# Shaping an antibody interface against RlpA

How can an antibody grip a surface made of exposed backbone, charged side chains and a few hydrophobic groups? Polar atoms need partners when they lose their water, while nonpolar ones need a close fit. This is the problem posed by a patch of loops and strands on the bacterial endolytic peptidoglycan transglycosylase RlpA. All structures and outcomes here are computed predictions, not laboratory measurements.

Target sequence: MSHMRIYWLFAALALLSACSLQPSGTDSSISGQASWYGAYHHGKKTANGERFNQNALTAAHRTLAFGSKVKVTNTLNNKSVTVRINDRGPYSKGRIIDLSRAAAKKIDMINSGVVPVRIQVLR

Starting antibody Fv: VH: EVQLQQSGAELVRPGALVKLSCKASGFTFTNYMMHWVKQRPEQGLELIGWIAPGRGKIIYDPKFQDKASITADTSSNTAYLQLSSLTSEDTAVYYCARYNQYAIDYWGQGTTLTVSS VL: DIKMTQSPSSMSASLGESVTITCKASRDIINWLSWYQQKPWKSPKTLIYYANRLQDGVPSRFSGSGSGQDYSLTISSLESDDTATYYCLQSFSDIDTFGSGTKLELK

Backbone model:
């Protein structure tokens, strides 16, 4: 927990040198930080009423409609995963999405905990 | 339509306590963060703090930690700002404001508080 | 705590001119910056979010630019309706910080 704030700072600084050239006109490809749910959350209800399954490809977002499909790209390694929105949050500035463990694993962010991402709502 | 309707002007004595309200409509209240912003006469804007009503998370600017108390009632979609131990420095307009993914996107009309002896 | 240094504090310009207002953050805020316009006796209005994205309903003569610590608001083809005070806000940290404001008057 105490190392997460330091990690955020360093990861955020690394992104600025690369991210200025993404002028997509589709659905506001949005940059920010992602984290993932710890094991404590498994089996608890999400905001859409289903039980959180850390093995499903799901995520939390503050305002996107439940059921929305979102492509999440880890900008450090360019790995991507598509998730379904079934929960609300995160409620911290700069953080835009919280991933299930399975989704975080697919983009190699388990060990780092927090990574810079770009997200894009799919049509 | 998104609306933030703030409570009316207050004229109070030093040392008093006041509770200002901000009633939200036209959006899902628990999906957003609600900011409180202070503006003294002919001065700039200052963050007091914000609340995320969906999780009950509250953040204060340290300058206001002993002055302000931010709460919300999700059954009435209303955010509150309570100010204690009022002095002339608290004479200001107080705005509530909705924060979306990236920025404040809607502002209340403001509540004028005058602290006068 | 992230400090925002906004300049100039005030300026005058003529109709049809272009002006630029700047904000410098005390650290990298990775485009978590927004711009607001406030006319006398009115609530602020959002102009720009995420450094360079125009809020719906805002004229395209307003534009934002910058990255890292350095950000700018440019108002091209000034109109009399642009007389206002302009503020930046960083939202990179949970404690948002406003710039001190720039009062724009037209000659």
């Amino acid at each position: 927990m105490s190392h997460m704030r330091i990690y955020w700072l360093f990861a955020a600084l690394a992104l600025l040198s690369a991210c200025s050239l993404q002028p997509s006109g589709t659905d506001s490809s949005i940059s920010g930080q992602a984290s993932w749910y710890g094991a404590y959350h498994h089996g608890k209800k999400t905001a859409n009423g289903e039980r959180f399954n850390q093995n499903a490809l799901t995520a939390a977002h503050r305002t996107l409609a439940f059921g929305s499909k979102v492509k999440v790209t880890n900008t450090l390694n360019n790995k991507s995963v598509t998730v379904r929105i079934n929960d609300r949050g995160p409620y911290s500035k700069g953080r835009i999405i919280d991933l299930s463990r399975a989704a975080a694993k697919k983009i190699d962010m388990i060990n780092s905990g927090v990574v810079p991402v770009r997200i894009q709502v799919l049509r | 339509e998104v609306q933030l309707q703030q409570s009316g002007a207050e004229l109070v004595r030093p040392g008093a306590l006041v509770k200002l309200s901000c009633k939200a409509s036209g959006f899902t209240f628990t999906n957003y963060m609600m900011h409180w912003v202070k503006q003294r006469p002919e001065q700039g804007l200052e963050l007091i703090g914000w609340i995320a009503p969906g999780r009950g998370k509250i953040i204060y600017d340290p300058k206001f930690q002993d002055k302000a108390s931010i709460t919300a009632d999700t059954s009435s979609n209303t955010a509150y700002l309570q100010l204690s131990s009022l002095t002339s420095e608290d004479t200001a307009v107080y705005y509530c404001a909705r924060y979306n993914q990236y920025a404040i996107d809607y502002w209340g009309q403001g509540t004028t508080l005058t602290v006068s002896s | 705590d992230i400090k925002m240094t906004q300049s100039p504090s005030s300026m005058s310009a003529s109709l049809g001119e272009s002006v630029t207002i700047t904000c410098k953050a005390s650290r990298d805020i990775i485009n978590w910056l927004s711009w607001y316009q406030q006319k006398p006796w009115k609530s602020p209005k959002t102009l720009i979010y995420y450094a360079n994205r125009l809020q719906d309903g805002v004229p395209s003569r307003f534009s934002g630019s910058g990255s890292g610590q350095d950000y700018s608001l440019t108002i091209s083809s000034l109109e009399s309706d642009d007389t206002a005070t302009y503020y930046c806000l960083q939202s990179f940290s949970d404690i948002d910080t406003f710039g001190s404001g720039t009062k724009l008057e037209l000659k």

H: and L: mark the antibody's heavy and light chains, and unprefixed residues belong to the target. Numbering is sequential along each chain. Each step is compared with the working design, the best so far.

## The light-chain edge

What does L:F92L do to a CDR-L3 position that only grazes K93 and G94? It is predicted to improve binding and enters the working design. The leucine adds a faint contact with Q33, L:I30 settles against Q33, and H:Y102 gains a hydrogen bond to the S31 backbone. The smaller side chain may let its neighbours sit closer.

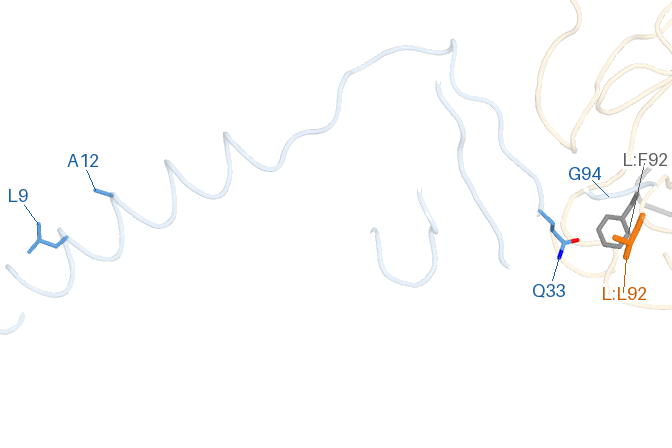
L:F92L near Q33 and G94, with the old side chain gray, the new one orange and target residues blue. Only one of the repeated predictions is pictured each time, with dashes for its possible hydrogen bonds; the text follows the consensus of the predictions, so the two can differ.

How does H:N100V + L:Y50R + L:S91T fare? H:N100 brushes R62, L:Y50 rests against S31, and L:S91 skims K93 and G94. The predicted effect is strongly negative, and the set is dropped. No reliable binding arrangement emerges, so there are no new contacts to interpret and no replacement can be singled out.

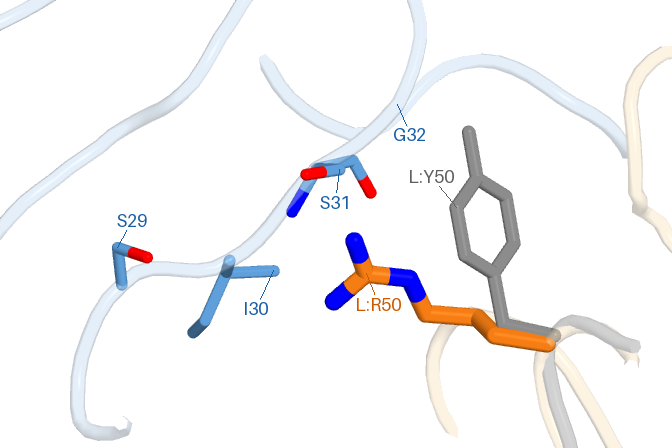
L:Y50R laid onto the earlier design's pose, beside S29, I30, S31 and G32.

## Around D87, R88 and Y91

What follows from H:Y32W + H:R55V + L:S91I? H:Y32 lies against T63, and L:S91 lightly touches K93 and G94. H:R55 forms a salt bridge with D87, hydrogen-bonds to the R88 backbone and leans on Y91. The set is predicted to impair binding severely and is discarded. The antibody's placement becomes uncertain. Valine cannot reproduce arginine's polar contacts, which may contribute.

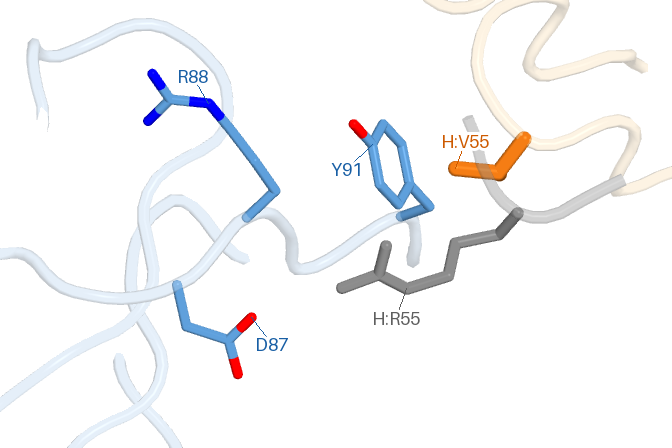
H:R55V with D87, R88 and Y91.

And H:A52S + H:R55P + L:W32Y + L:Y50R? H:A52 and H:R55 both meet Y91, L:W32 covers G94 and I96, and L:Y50 meets S31. The modelled interface deteriorates sharply, so the working design stands. No dependable pose remains. Proline removes the charge that paired with D87 and constrains the loop, though any of the replacements could be responsible.

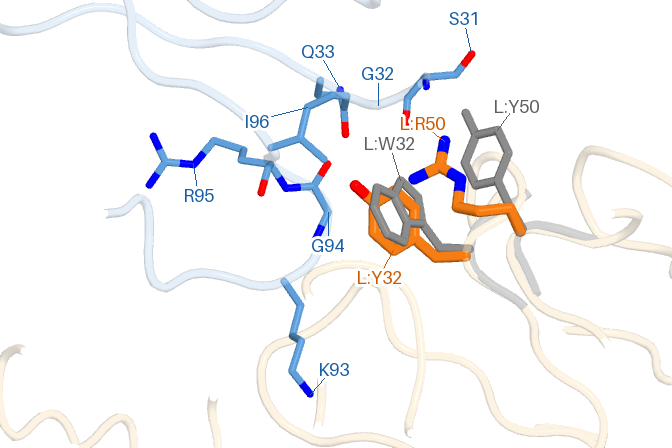
L:W32Y + L:Y50R laid onto the earlier design's pose, near S31, G32, G94 and I96.

## The centre of the site

What happens with H:M33D + H:Y102L + L:S91W? H:M33 nestles among R62, Y91, S92 and K93. H:Y102 contacts I30 and S31 and bonds to the S31 backbone, while L:S91 sits at the fringe of K93 and G94. The combination is expected to reduce affinity greatly and is rejected. Its position on the target is unresolved. Even near basic residues, a short aspartate may be a poor substitute for methionine's flexible, nonpolar surface.

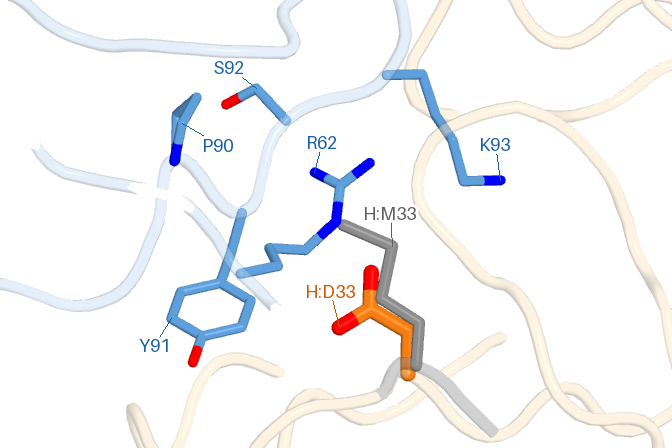
H:M33D laid onto the earlier design's pose, among R62, Y91, S92 and K93.

Where does H:R55W + H:Q101L + L:W32L + L:R53Q lead? H:R55 engages D87, R88 and Y91, and H:Q101 hydrogen-bonds to H61 and R62. L:W32 covers G94 and I96, and L:R53 grazes S29 and I30. The set is predicted to diminish binding drastically and is not kept. With no trustworthy structure, the loss of polar side chains at H:55 and H:101 is only a candidate explanation.

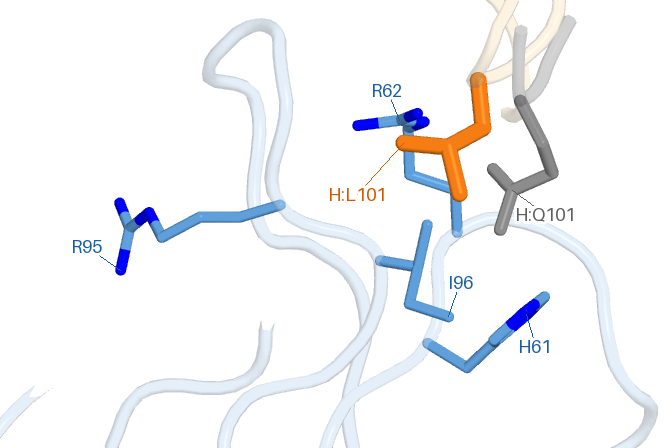
H:Q101L laid onto the earlier design's pose, near H61, R62 and I96.

How does the interface respond to H:Y99R + L:S91N + L:L92V + L:D94A? H:Y99 lies against K93 and L:D94 bonds to its backbone, while L:S91 and L:L92 touch K93 and G94 lightly. The predicted effect is heavily negative, and the working design is unchanged. No convincing complex forms in the prediction. Adding a positive charge and removing a negative one could plausibly make this region less welcoming to K93.

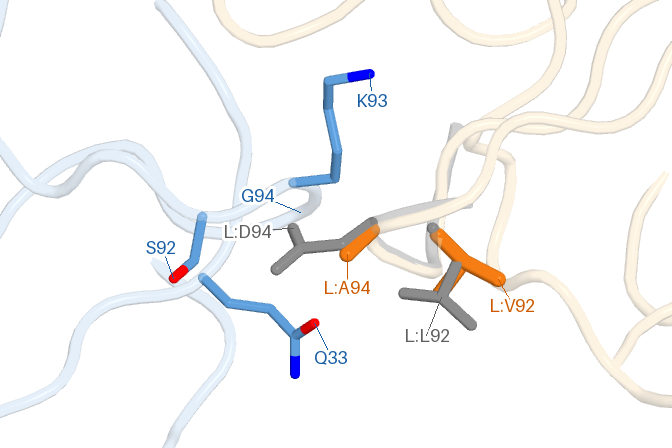
L:L92V + L:D94A laid onto the earlier design's pose, near Q33, K93 and G94.

## The heavy-chain loops near R62 and R88

What does H:Q101F do alone, replacing the glutamine that bonds to H61 and R62? It is predicted to impair binding and is set aside. The ring contacts I30, H61, R62 and I96, and its backbone bonds to R62. L:W32 and L:Y50 gain bonds to the S31 backbone. However, the H61 hydrogen bond disappears, as do the links from H:T30 to Y91, H:N31 to R88 and H:Y32 to T63. The ring seems to shift the fit at CDR-H1's expense.

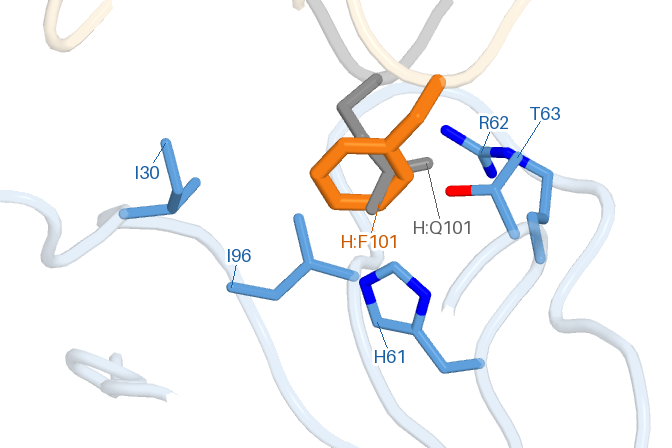
H:Q101F with I30, H61, R62 and I96.

What comes of H:N31L + H:G54F + L:W32F? H:N31 hydrogen-bonds to R88, H:G54 has no lasting contact, and L:W32 covers G94 and I96. Predicted binding is essentially unchanged, and the working design stays. H:L31 rests against R88, H:F54 reaches A47, R88 and Y91, and L:F32 meets G32 and G94. H:K57 gains packing with Y91, but H:T30 and H:R55 lose their bonds to Y91 and R88 respectively, and H:M33 leaves S92. New packing may simply offset lost hydrogen bonds.

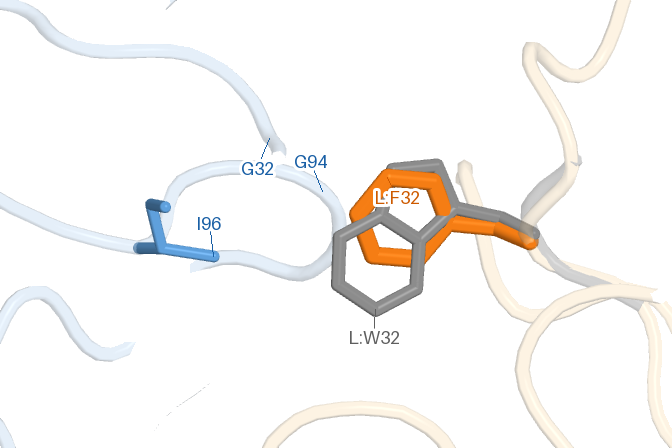
L:W32F near G32, G94 and I96, with the old binder laid onto the new pose.

How about H:N31Y + H:N100D + L:S91D? H:N31 bonds to R88, H:N100 brushes R62, and L:S91 skims K93 and G94. The modelled interface deteriorates, and the set is dropped. The tyrosine lies against R88, but both aspartates remain marginal contacts. L:Y50 gains a bond to the S31 backbone as H:Y102 loses its own, and L:I30 leaves Q33. Neither added charge forms a salt bridge, so they may lose water for little return.

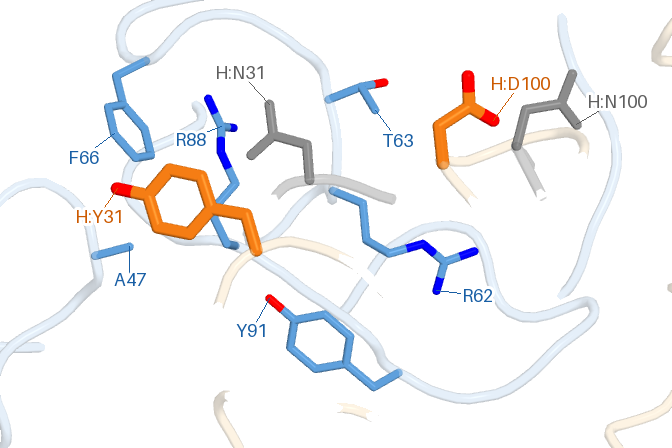
H:N31Y + H:N100D near R62, T63, R88 and Y91.

What about H:N31L + H:G54F + H:N100H + L:W32F? This revisits the earlier trio at R88 and G94, and also replaces the asparagine that brushes R62. It is predicted to boost binding, and all four replacements join the working design. The trio's gains and losses recur, but now both H:H100 and H:L31 contact T63. Since the trio alone was neutral, histidine makes the difference in this background, probably by filling space beside T63.

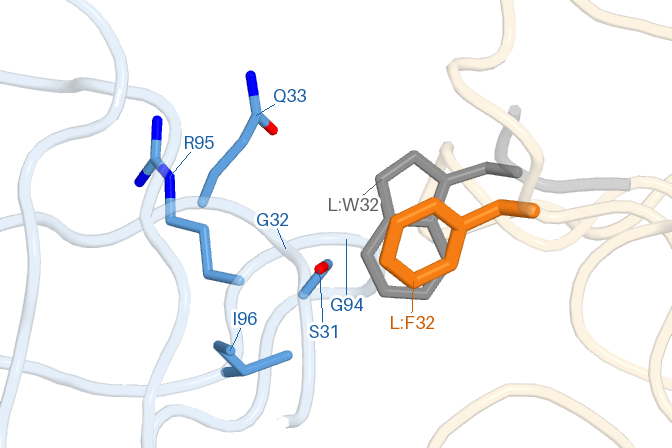
L:W32F with G32, G94 and I96.

## Beside the I30–Q33 strand

What is the effect of H:Y102I + H:I104L + L:Y50A? H:Y102 contacts I30 and S31 and bonds to the S31 backbone, L:Y50 rests against S31, and H:I104 has no stable target contact. The set is expected to enhance affinity and is carried forward. H:I102 only grazes S31, while H:L104 and L:A50 make no lasting contact. Elsewhere, H:R55 regains its bond to the R88 backbone, and L:L92 forms a backbone-to-backbone hydrogen bond with G94. Less bulk may allow better seating, though the individual contributions are unknown.

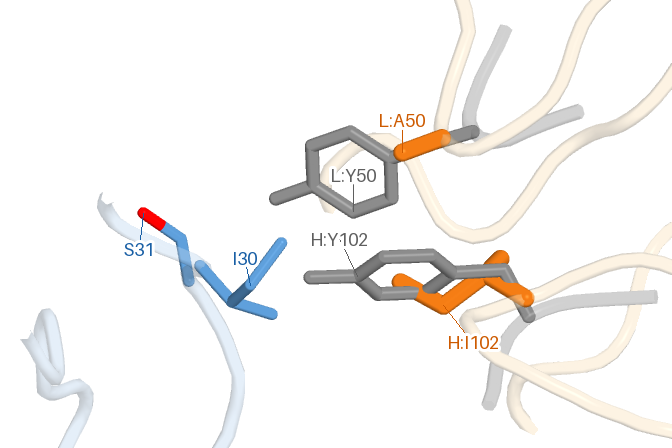
H:Y102I + L:Y50A beside I30 and S31.

How does H:Y99D + H:H100N + L:I30M + L:S93T compare? H:Y99 lies against K93, H:H100 against T63 and L:I30 against Q33, while L:S93 brushes K93. The predicted effect is strongly negative, so none is retained. H:D99 forms a salt bridge with K93, L:M30 reaches Q33 and P116, L:T93 stays peripheral, and H:Q101 gains bonds to H61 and the I96 backbone. Yet H:N100 and H:L31 lose touch with T63, and H:R55 loses its R88 bond. The new salt bridge apparently cannot offset those losses and the removal of the tyrosine ring.

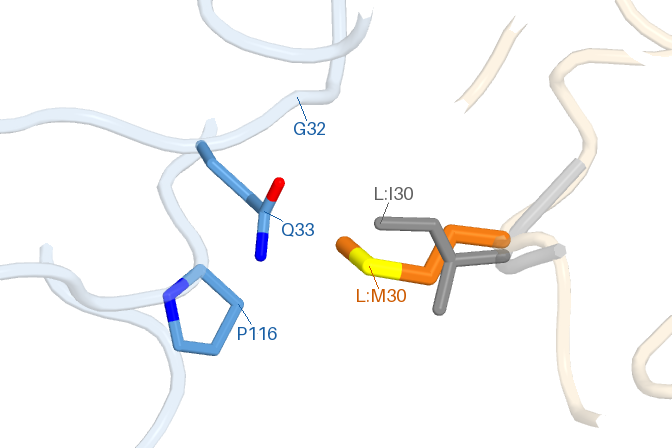
L:I30M with G32, Q33 and P116.

## CDR-L3 and K93

What does L:D96Y do, replacing an aspartate that forms a salt bridge with K93? It is predicted to diminish binding severely and is rejected. The antibody no longer has a well-defined placement. This replacement acts alone, so the position clearly matters in the prediction, probably through the lost charge pair, the added bulk or both.

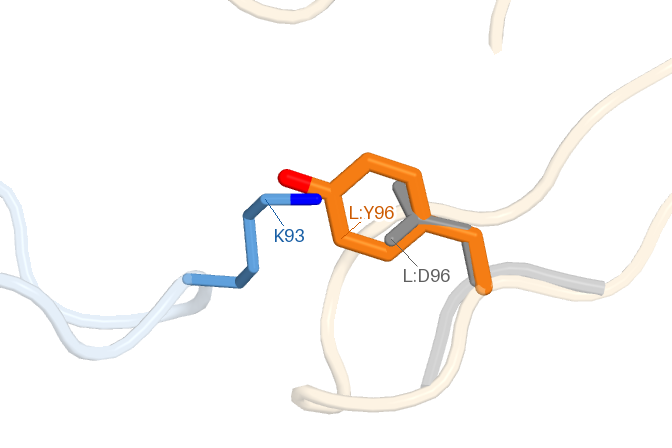
L:D96Y laid onto the earlier design's pose, beside K93.

## What this target wants

The best design carries H:N31L + H:G54F + H:N100H + H:Y102I + H:I104L + L:W32F + L:Y50A + L:F92L. Its interface is confidently modelled, and it is predicted to bind far better than the start.

Best design: VH: EVQLQQSGAELVRPGALVKLSCKASGFTFTLYMMHWVKQRPEQGLELIGWIAPFRGKIIYDPKFQDKASITADTSSNTAYLQLSSLTSEDTAVYYCARYHQIALDYWGQGTTLTVSS VL: DIKMTQSPSSMSASLGESVTITCKASRDIINFLSWYQQKPWKSPKTLIYAANRLQDGVPSRFSGSGSGQDYSLTISSLESDDTATYYCLQSLSDIDTFGSGTKLELK

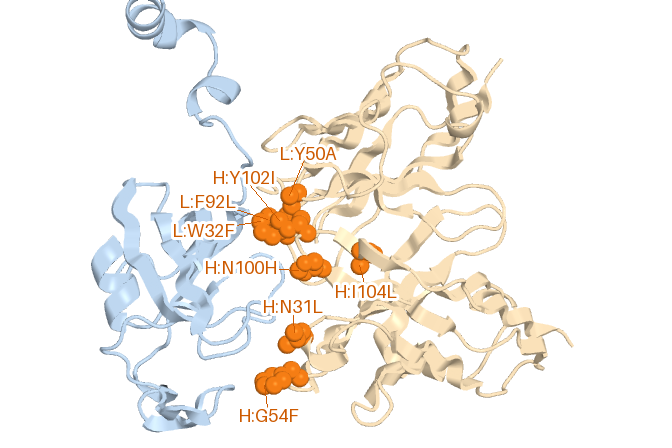
The whole final complex, with the target pale blue, the binder pale orange and side chains that differ from the start as orange spheres.

The predictions favor enclosing K93 with an acidic partner at L:96, hydrogen bonds from H:H35 and L:D94, and nonpolar surface from H:M33, H:W50 and H:Y99. Around D87, R88 and Y91, they favor keeping the long, basic H:R55 and H:K57, with H:L31 and H:F54 as compatible packing partners. Histidine at H:100 suits T63. Leucine is preferred to phenylalanine at L:92, and smaller residues at H:102 and L:50 are favored as part of a set.

The clearest things to avoid are tyrosine at L:96 and phenylalanine at H:101. Replacing H:R55 or L:S91 also looks risky, although each was only changed alongside other residues. Throughout, the predictions favor a good overall fit over extra rings or charges that gain a local contact while contacts elsewhere are lost.